The target is the addiction module antitoxin from Pseudomonadota.

Target sequence: MKLAWTRLALNDRQAIRSYIAQDNPIATLALDELFTEKASRLADHPGLGRPGRVSGTRELVVHQHYLMIYDLVNDQVRILRVLHTARQWPSAD

Starting minibinder sequence: MSLKEALKNLRKAAEEFLEQFAKDPKNAGEKLVNLAEALADVIDSGKEEAFEYAMDLVDELAEKVPRARRMLERLKSAMREHFERKKAEKAQ

Predicted complex (target, then binder):
């Protein structure tokens, strides 16, 4: 399937680099590469994740504490969000 | 975590990275994150000798896995930055 990143998912990656991983730049570098790797794997294997908490979405746990939210639309895997697993989602705001 | 425990974890993470990279390099990213976390734990001790050991280990990995050299050199740069930041924090 084709792979697409939403603007929100790209912003999530940037926020993770800037905010959450400031104390560990070594792991931040490796983690961002892992998000890219996992997204490519979803394009080849869209069923790797589980049905998401929001109807129509799927979720893949990435490295203990992160969650990739995606859907399958028109032969595309669309990465919708990249969130820390402790973060409330969907957001109340 | 003790430095002794962090060094044990680092050796294990390095072995797992090598094994996964040899088996399937396109899926080594999880092991790379584990390696990066173990490197940070060793460097967090603040000991110069531990930092030098970690740097030498990454050099050894780059020799064994030349295709990963570019990423491993980026890790070394982040490792040095992290160690210098830790030293500066302790000096306050």
């Amino acid at each position: 399937m084709k792979l697409a990143w939403t603007r929100l998912a790209l912003n999530d990656r940037q926020a993770i680099r800037s905010y959450i991983a400031q104390d560990n730049p070594i792991a931040t570098l490796a983690l961002d590469e892992l998000f890219t790797e996992k997204a490519s794997r979803l394009a080849d294997h869209p069923g790797l994740g589980r049905p998401g908490r929001v109807s129509g979405t799927r979720e893949l746990v990435v490295h203990q504490h992160y969650l990739m939210i995606y859907d399958l639309v028109n032969d595309q895997v669309r990465i919708l969000r990249v969130l820390h697993t402790a973060r409330q989602w969907p957001s109340a705001d | 975590m003790s430095l002794k425990e962090a060094l044990k974890n680092l050796r294990k993470a390095a072995e797992e990275f090598l094994e996964q990279f040899a088996k399937d390099p396109k899926n080594a990213g999880e092991k790379l994150v584990n390696l990066a976390e173990a490197l940070a734990d060793v460097i967090d001790s603040g000991k110069e000798e531990a930092f030098e050991y970690a740097m030498d280990l990454v050099d050894e990995l780059a020799e064994k896995v030349p295709r990963a050299r570019r990423m491993l050199e980026r890790l070394k740069s982040a490792m040095r930055e992290h160690f210098e930041r830790k030293k500066a924090e302790k000096a306050q």

Every structure and binding effect described here is a computational prediction, not a measurement.

## Step 1: positions 28 and 55

The binder replacements are alanine 28 to serine and methionine 55 to leucine. Ala28 grazes target Glu37, and Met55 has no stable target contact. The pair is predicted to help binding, and the variant becomes the parent sequence, the basis for subsequent replacements. Binder Arg85 gains a hydrogen bond to the backbone of target Ala21, but contacts at the replaced positions are unchanged and offer no explanation.

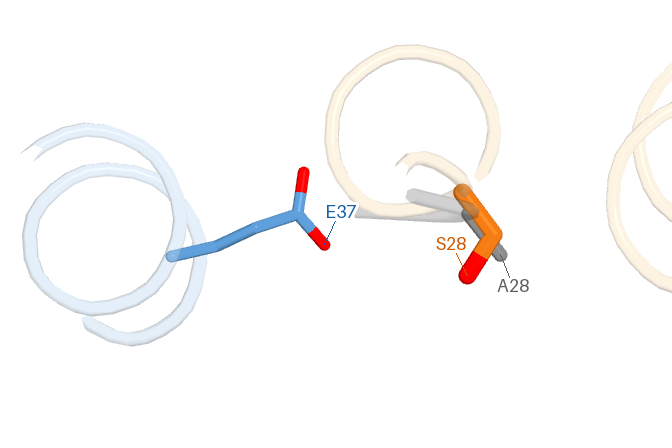
Alanine 28 to serine beside target Glu37, with the old side chain gray, the new one orange and target residues blue. Throughout, dashed lines are the polar contacts of just the one model drawn; the discussion ignores those that don't recur across predictions.

## Step 2: positions 74 and 75

This step changes arginine 74 to methionine and leucine 75 to glutamine. Both original residues rest on target Leu29, and the arginine forms a salt bridge with target Glu33. Predicted affinity is greatly decreased relative to the parent sequence. No reliable complex emerges, perhaps because a charge pair and a hydrophobic contact are removed together.

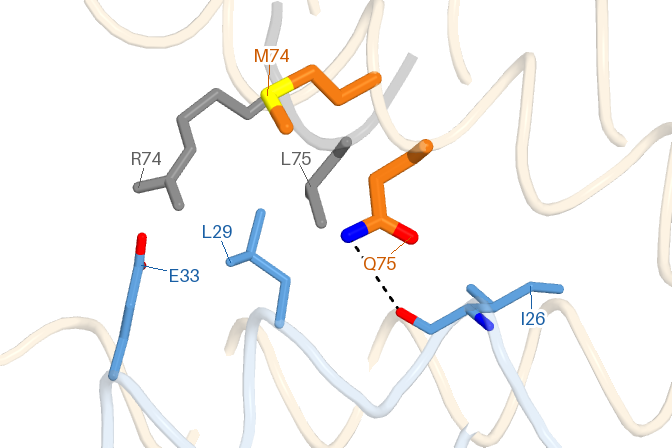
Arginine 74 to methionine and leucine 75 to glutamine, with target Ile26, Leu29 and Glu33.

## Step 3: positions 26, 27 and 30

The replacements are lysine 26 to serine, asparagine 27 to glycine and glutamate 30 to proline. Lys26 brushes target Glu37, while Asn27 and Glu30 hydrogen-bond to target Arg41 and His63, respectively. Under these changes, predicted affinity goes down sharply. The binder cannot be placed with confidence, possibly for want of those bonds.

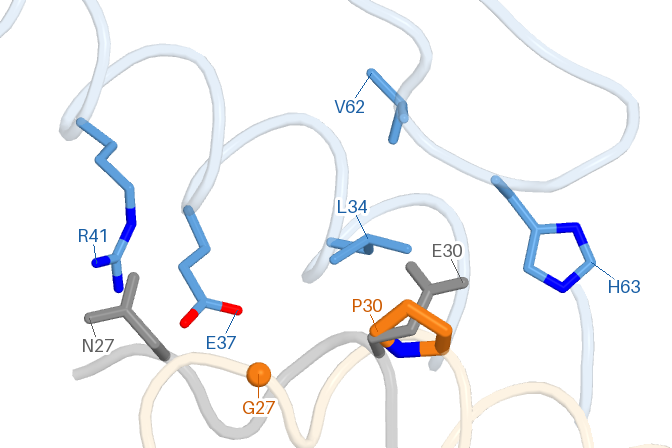
Asparagine 27 to glycine and glutamate 30 to proline, with target Leu34, Arg41 and His63.

## Step 4: positions 29 and 82

Consider glycine 29 to lysine and histidine 82 to tyrosine. Gly29 makes a backbone hydrogen bond to target Glu37, and His82 lies against target Pro25 and Ile26. The pair leaves predicted binding about the same and is not kept. Tyr82 preserves the ring's contacts, while Lys29 adds packing against target Glu33, Leu34 and Glu37 without evident benefit.

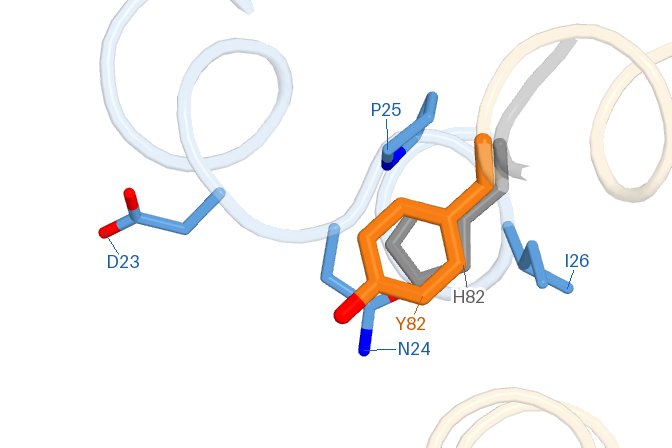
Histidine 82 to tyrosine, with target Pro25 and Ile26.

## Step 5: positions 30, 37 and 85

This variant carries glutamate 30 to glutamine, glutamate 37 to asparagine and arginine 85 to lysine. Both glutamates hydrogen-bond to target His63, and Arg85 to the backbone of target Ala21 and Gln22. Computed affinity is decreased relative to the parent sequence. The binding geometry is uncertain; neutral amides may be poorer partners for the histidine.

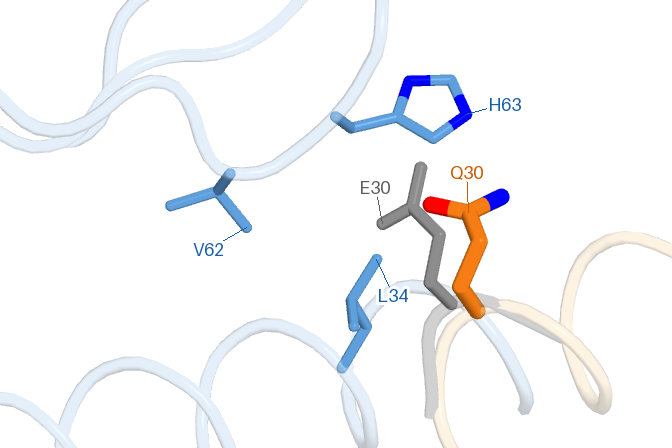
Glutamate 30 to glutamine, with target Leu34, Val62 and His63.

## Step 6: positions 26, 29 and 40

The replacements are lysine 26 to serine, glycine 29 to alanine and alanine 40 to glycine. Lys26 and Gly29 meet target Glu37, while Ala40 skims target Asn24 and Ile26. Under this combination, predicted affinity goes up greatly, giving a new parent sequence.

Ala29 now packs against target Leu34 and Glu37. Binder Ser28 gains a backbone hydrogen bond to target Glu37, and binder Val33 and Ala36 reach target Leu31 and Ala27, respectively. The added methyl plausibly improves the helix's fit, although its effect is not isolated.

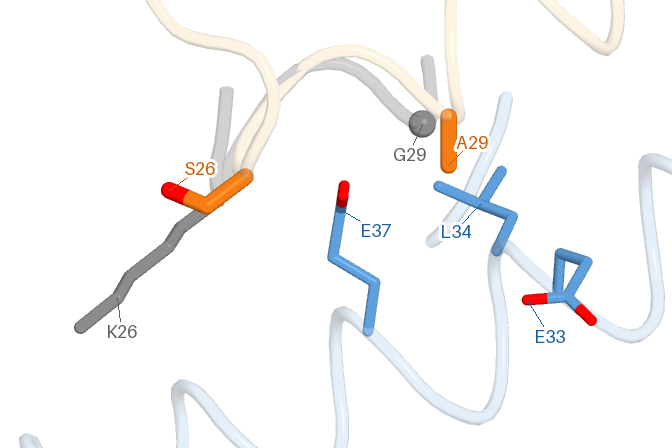
Glycine 29 to alanine and lysine 26 to serine, with target Glu33, Leu34 and Glu37.

## Step 7: positions 65 and 72

Take valine 65 to serine and leucine 72 to lysine, at positions without persistent target contacts. The pair is predicted to help binding and is carried forward. The effect appears indirect: neither new residue engages the target, but binder Arg67 gains salt bridges to target Glu33 and Glu37, and binder Met71 packs against target Leu29.

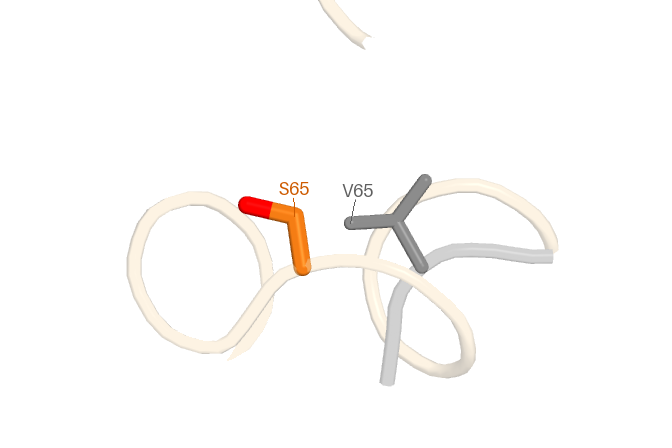
Valine 65 to serine, with no target residue near enough to draw.

## Step 8: positions 27 and 30

This step changes asparagine 27 to glycine and glutamate 30 to proline. Asn27 lightly contacts target Glu37, Lys38 and Arg41, and Glu30 bonds to target His63. Modelled affinity is decreased relative to the parent sequence. Pro30 meets target Leu34, which apparently fails to offset the hydrogen bonds lost at binder positions 28 and 30.

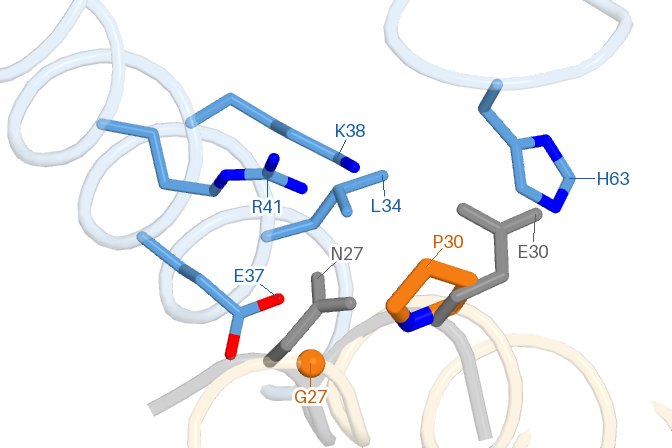
Asparagine 27 to glycine and glutamate 30 to proline, with target Leu34, Glu37 and His63.

## Step 9: positions 74 and 82

The replacements are arginine 74 to lysine and histidine 82 to phenylalanine. Arg74 engages target Leu29 and Glu33, and His82 touches target Pro25. Under this pair, predicted affinity holds roughly steady, and the parent sequence stays. Phe82 keeps the proline contact, whereas Lys74 loses the salt bridge, suggesting that this bridge is dispensable here.

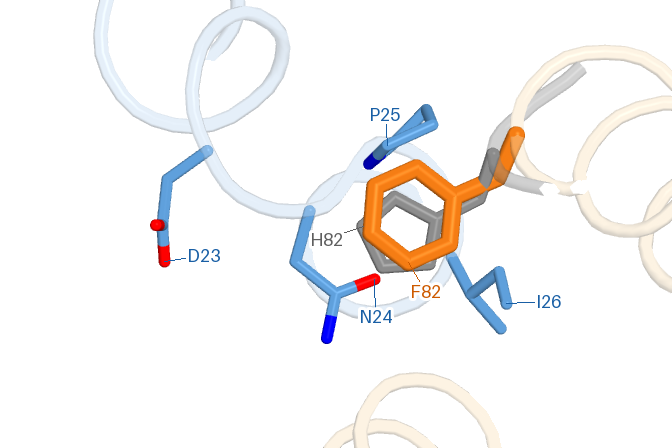
Histidine 82 to phenylalanine, with target Pro25 and Ile26.

## Step 10: positions 36, 70 and 81

Consider alanine 36 to glutamate, arginine 70 to glutamine and glutamate 81 to arginine. Ala36 sits against target Ile26 and Ala27, Glu81 touches target Pro25, and Arg70 has no regular target partner. The set is predicted to hurt binding. Glu36 adds contacts with target Leu29 and Ala30, but Arg81 disengages and binder Arg67 loses its bridge to target Glu37. Pressing a carboxylate onto a nonpolar surface may cost more than the contacts return.

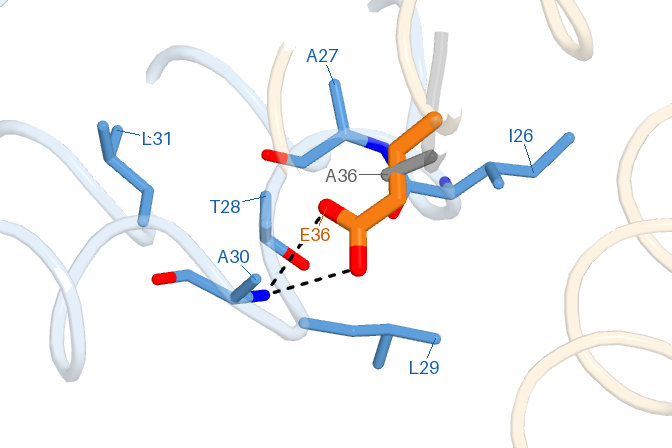
Alanine 36 to glutamate, with target Ile26, Ala27, Leu29 and Ala30.

## Step 11: positions 71, 78 and 79

This variant carries methionine 71 to histidine, alanine 78 to leucine and methionine 79 to valine. Met71 covers target Leu29 and Glu33, Ala78 covers target Pro25 and Ile26, and Met79 shares that isoleucine. Predicted affinity falls far below that of the parent sequence. Yet His71 adds a hydrogen bond to target Glu33 and Leu78 reaches target Leu29, so the contacts do not explain the loss.

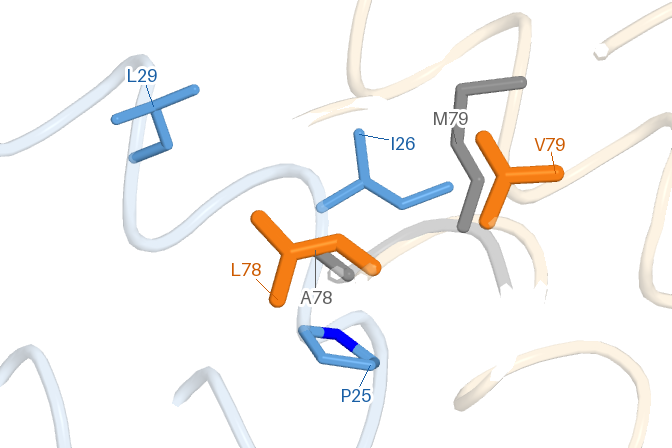
Alanine 78 to leucine and methionine 79 to valine, with target Pro25, Ile26 and Leu29.

## Step 12: positions 26, 37 and 75

The replacements are serine 26 to alanine, glutamate 37 to glutamine and leucine 75 to glutamate. Ser26 grazes target Glu37 and Arg41, the binder's Glu37 bonds to target His63, and Leu75 skims target Ile26 and Leu29. Under these changes, expected affinity goes down steeply. Gln37 loses the hydrogen bond, and Glu75 presses against those hydrophobic residues, probably a poor setting for a charge.

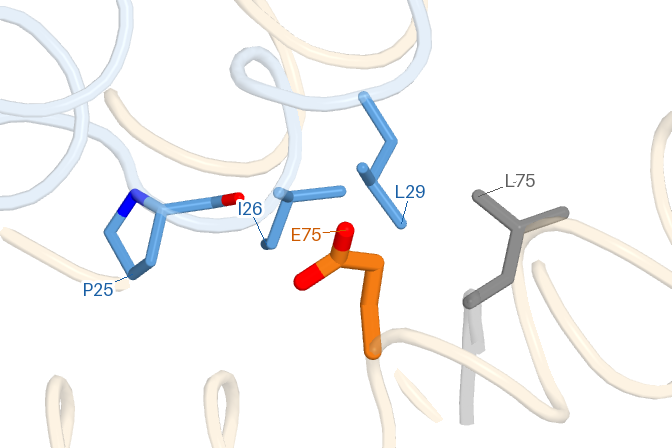
Leucine 75 to glutamate, with target Pro25, Ile26 and Leu29.

## Step 13: positions 32 and 75

Take leucine 32 to lysine and leucine 75 to phenylalanine. Leu32 rests on target Ala30 and Glu33, while Leu75 borders target Ile26 and Leu29. The pair is predicted to hurt binding. Phe75 packs more closely and Lys32 forms a salt bridge with target Glu33, but binder Arg67 loses its own bridge there. The lysine may merely exchange one charge pair for another while sacrificing packing.

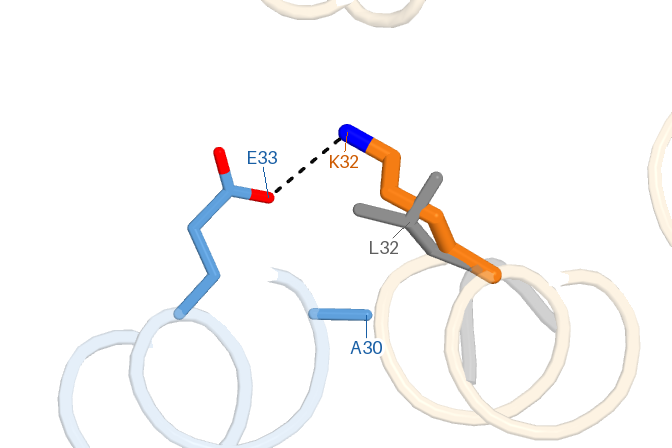
Leucine 32 to lysine, with target Ala30 and Glu33.

## Step 14: positions 27, 30 and 89

This variant carries asparagine 27 to aspartate, glutamate 30 to proline and glutamate 89 to lysine. Asn27 brushes target Glu37, Lys38 and Arg41, Glu30 bonds to target His63, and Glu89 lacks lasting target contacts. Predicted affinity is increased relative to the parent sequence, and all three are kept.

Despite the like charge of nearby target Glu37, Asp27 forms a salt bridge with target Lys38 and leans on target Arg41. Pro30 meets target Leu34 and Lys38, and binder Asn34 bonds to target His63. The contrast with step 8 suggests that aspartate makes the difference, though Lys89 may contribute.

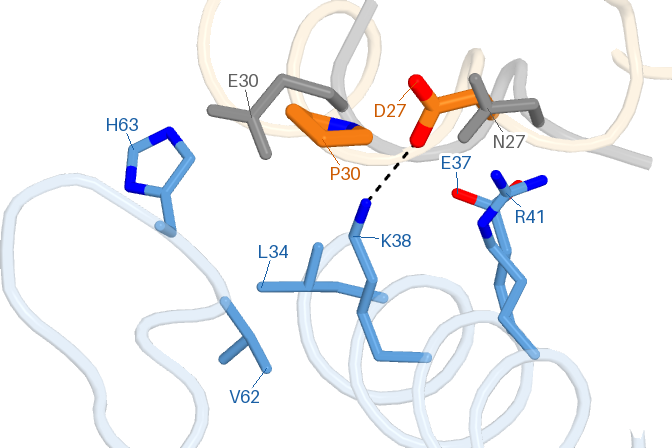
Asparagine 27 to aspartate and glutamate 30 to proline, with target Leu34, Lys38 and Arg41.

## Step 15: positions 29 and 30

The replacements are alanine 29 to lysine and proline 30 to glutamate. Both original residues cover target Leu34, with Ala29 also on target Glu37 and Pro30 on target Lys38. Under this pair, predicted affinity goes down sharply. No dependable complex results. Lys29 with Glu30 is tolerated in step 4, so the cost probably depends on the surrounding sequence and the packing given up.

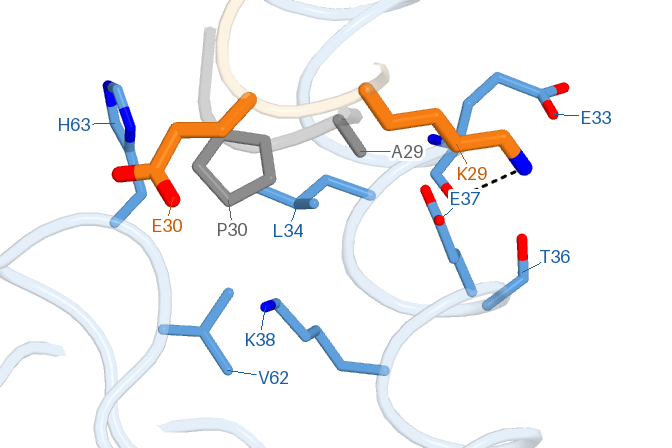
Alanine 29 to lysine and proline 30 to glutamate, with target Leu34, Glu37 and Lys38.

## Step 16: positions 29 and 36

Consider alanine 29 to phenylalanine and alanine 36 to glutamate. Ala29 contacts target Leu34 and Glu37, and Ala36 contacts target Asn24, Ile26 and Ala27. The pair is predicted to hurt binding severely. The binder's placement is unresolved; enlarging both alanines may hold its helix away from the target.

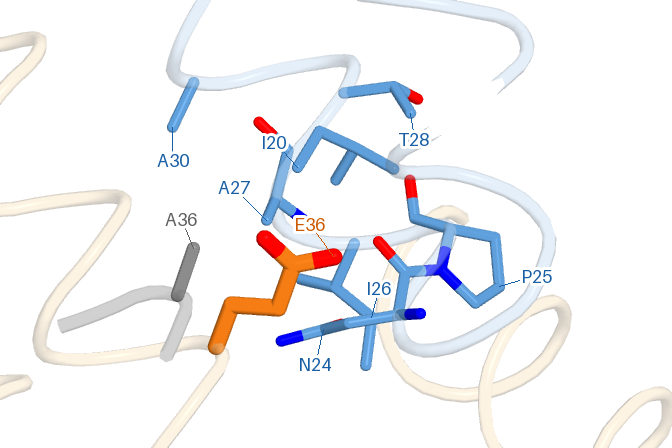
Alanine 36 to glutamate, overlaid on the parent's pose, with target Asn24, Ile26 and Ala27.

## Step 17: positions 29 and 33

This step changes alanine 29 to serine and valine 33 to leucine. Ala29 lies on target Leu34 and Glu37, and Val33 nestles among target Ala30, Leu31, Leu34 and His63. Computed affinity is greatly decreased relative to the parent sequence. Ser29 adds a hydrogen bond to target Glu37, while Leu33 trades target Leu34 for Ala27. A poorer fit is possible, but the contacts give no clear cause.

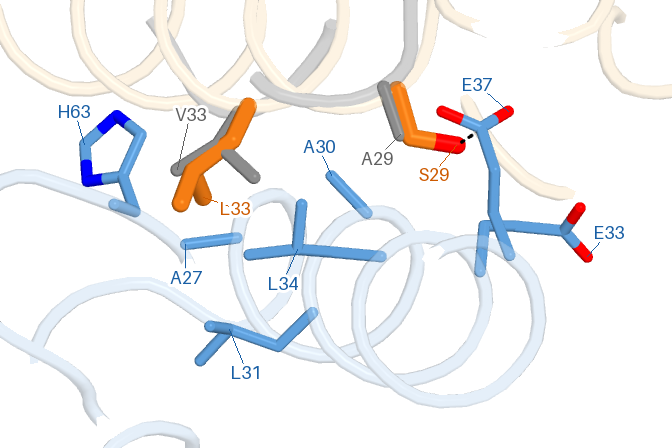
Alanine 29 to serine and valine 33 to leucine, with target Ala27, Leu34 and Glu37.

## Step 18: positions 36 and 56

The replacements are alanine 36 to phenylalanine and aspartate 56 to lysine. Ala36 adjoins target Asn24, Ile26 and Ala27, whereas Asp56 has no stable target contact. Under this pair, predicted affinity goes down steeply. No convincing bound arrangement appears, and the likeliest reason is too little room for the ring.

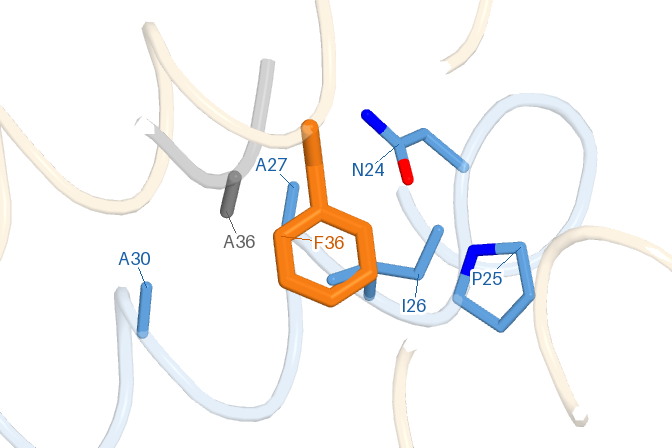
Alanine 36 to phenylalanine, overlaid on the parent's pose, with target Asn24, Ile26 and Ala27.

## Step 19: positions 32 and 75

Take leucine 32 to methionine and leucine 75 to histidine. Leu32 covers target Ala30 and Glu33, and Leu75 grazes target Ile26 and Leu29. The pair is predicted to hurt binding greatly. His75 settles against target Leu29, but Met32 disengages and binder Asp24 loses a salt bridge to target Arg41. The leucines may help hold the binding helices in position.

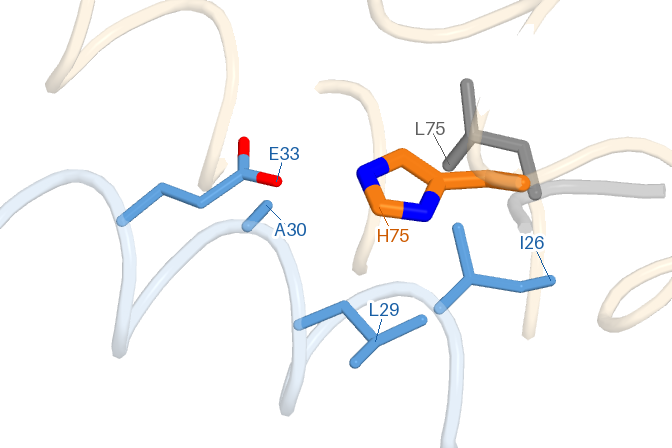
Leucine 75 to histidine, with target Ile26, Leu29, Ala30 and Glu33.

## What the predictions favor

The best design comes from step 14, incorporates steps 1, 6 and 7, and is predicted to bind far better than the starting sequence, through a confidently modelled interface.

Final sequence: MSLKEALKNLRKAAEEFLEQFAKDPSDSAPKLVNLAEALGDVIDSGKEEAFEYALDLVDELAEKSPRARRMKERLKSAMREHFERKKAKKAQ

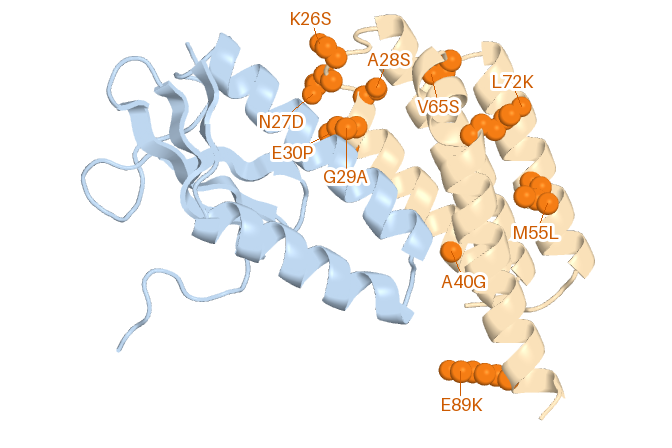
The final complex, with the target pale blue, the binder pale orange and side chains that differ from the start as orange spheres.

The predictions favor compact nonpolar side chains along the target helix from Ile26 to Leu34, supplied by binder Ala29, Pro30, Leu32, Val33 and Ala36. On another binder helix, Met71, Ala78, Met79 and a ring at position 82 cover target Pro25, Ile26 and Leu29. Complementary polar groups surround this core: binder Asp24 and Asp27 pair with target Arg41 and Lys38, binder Arg67 with target Glu33 and Glu37, and binder Asn34 with target His63.

Because the replacements come in groups, rules for single positions remain inferences. The predictions argue against enlarging binder residues 33, 36 or 78, replacing Leu32 or Leu75, disturbing Ala29 once it is established, or putting charge against the hydrophobic patch, even where doing so adds contacts.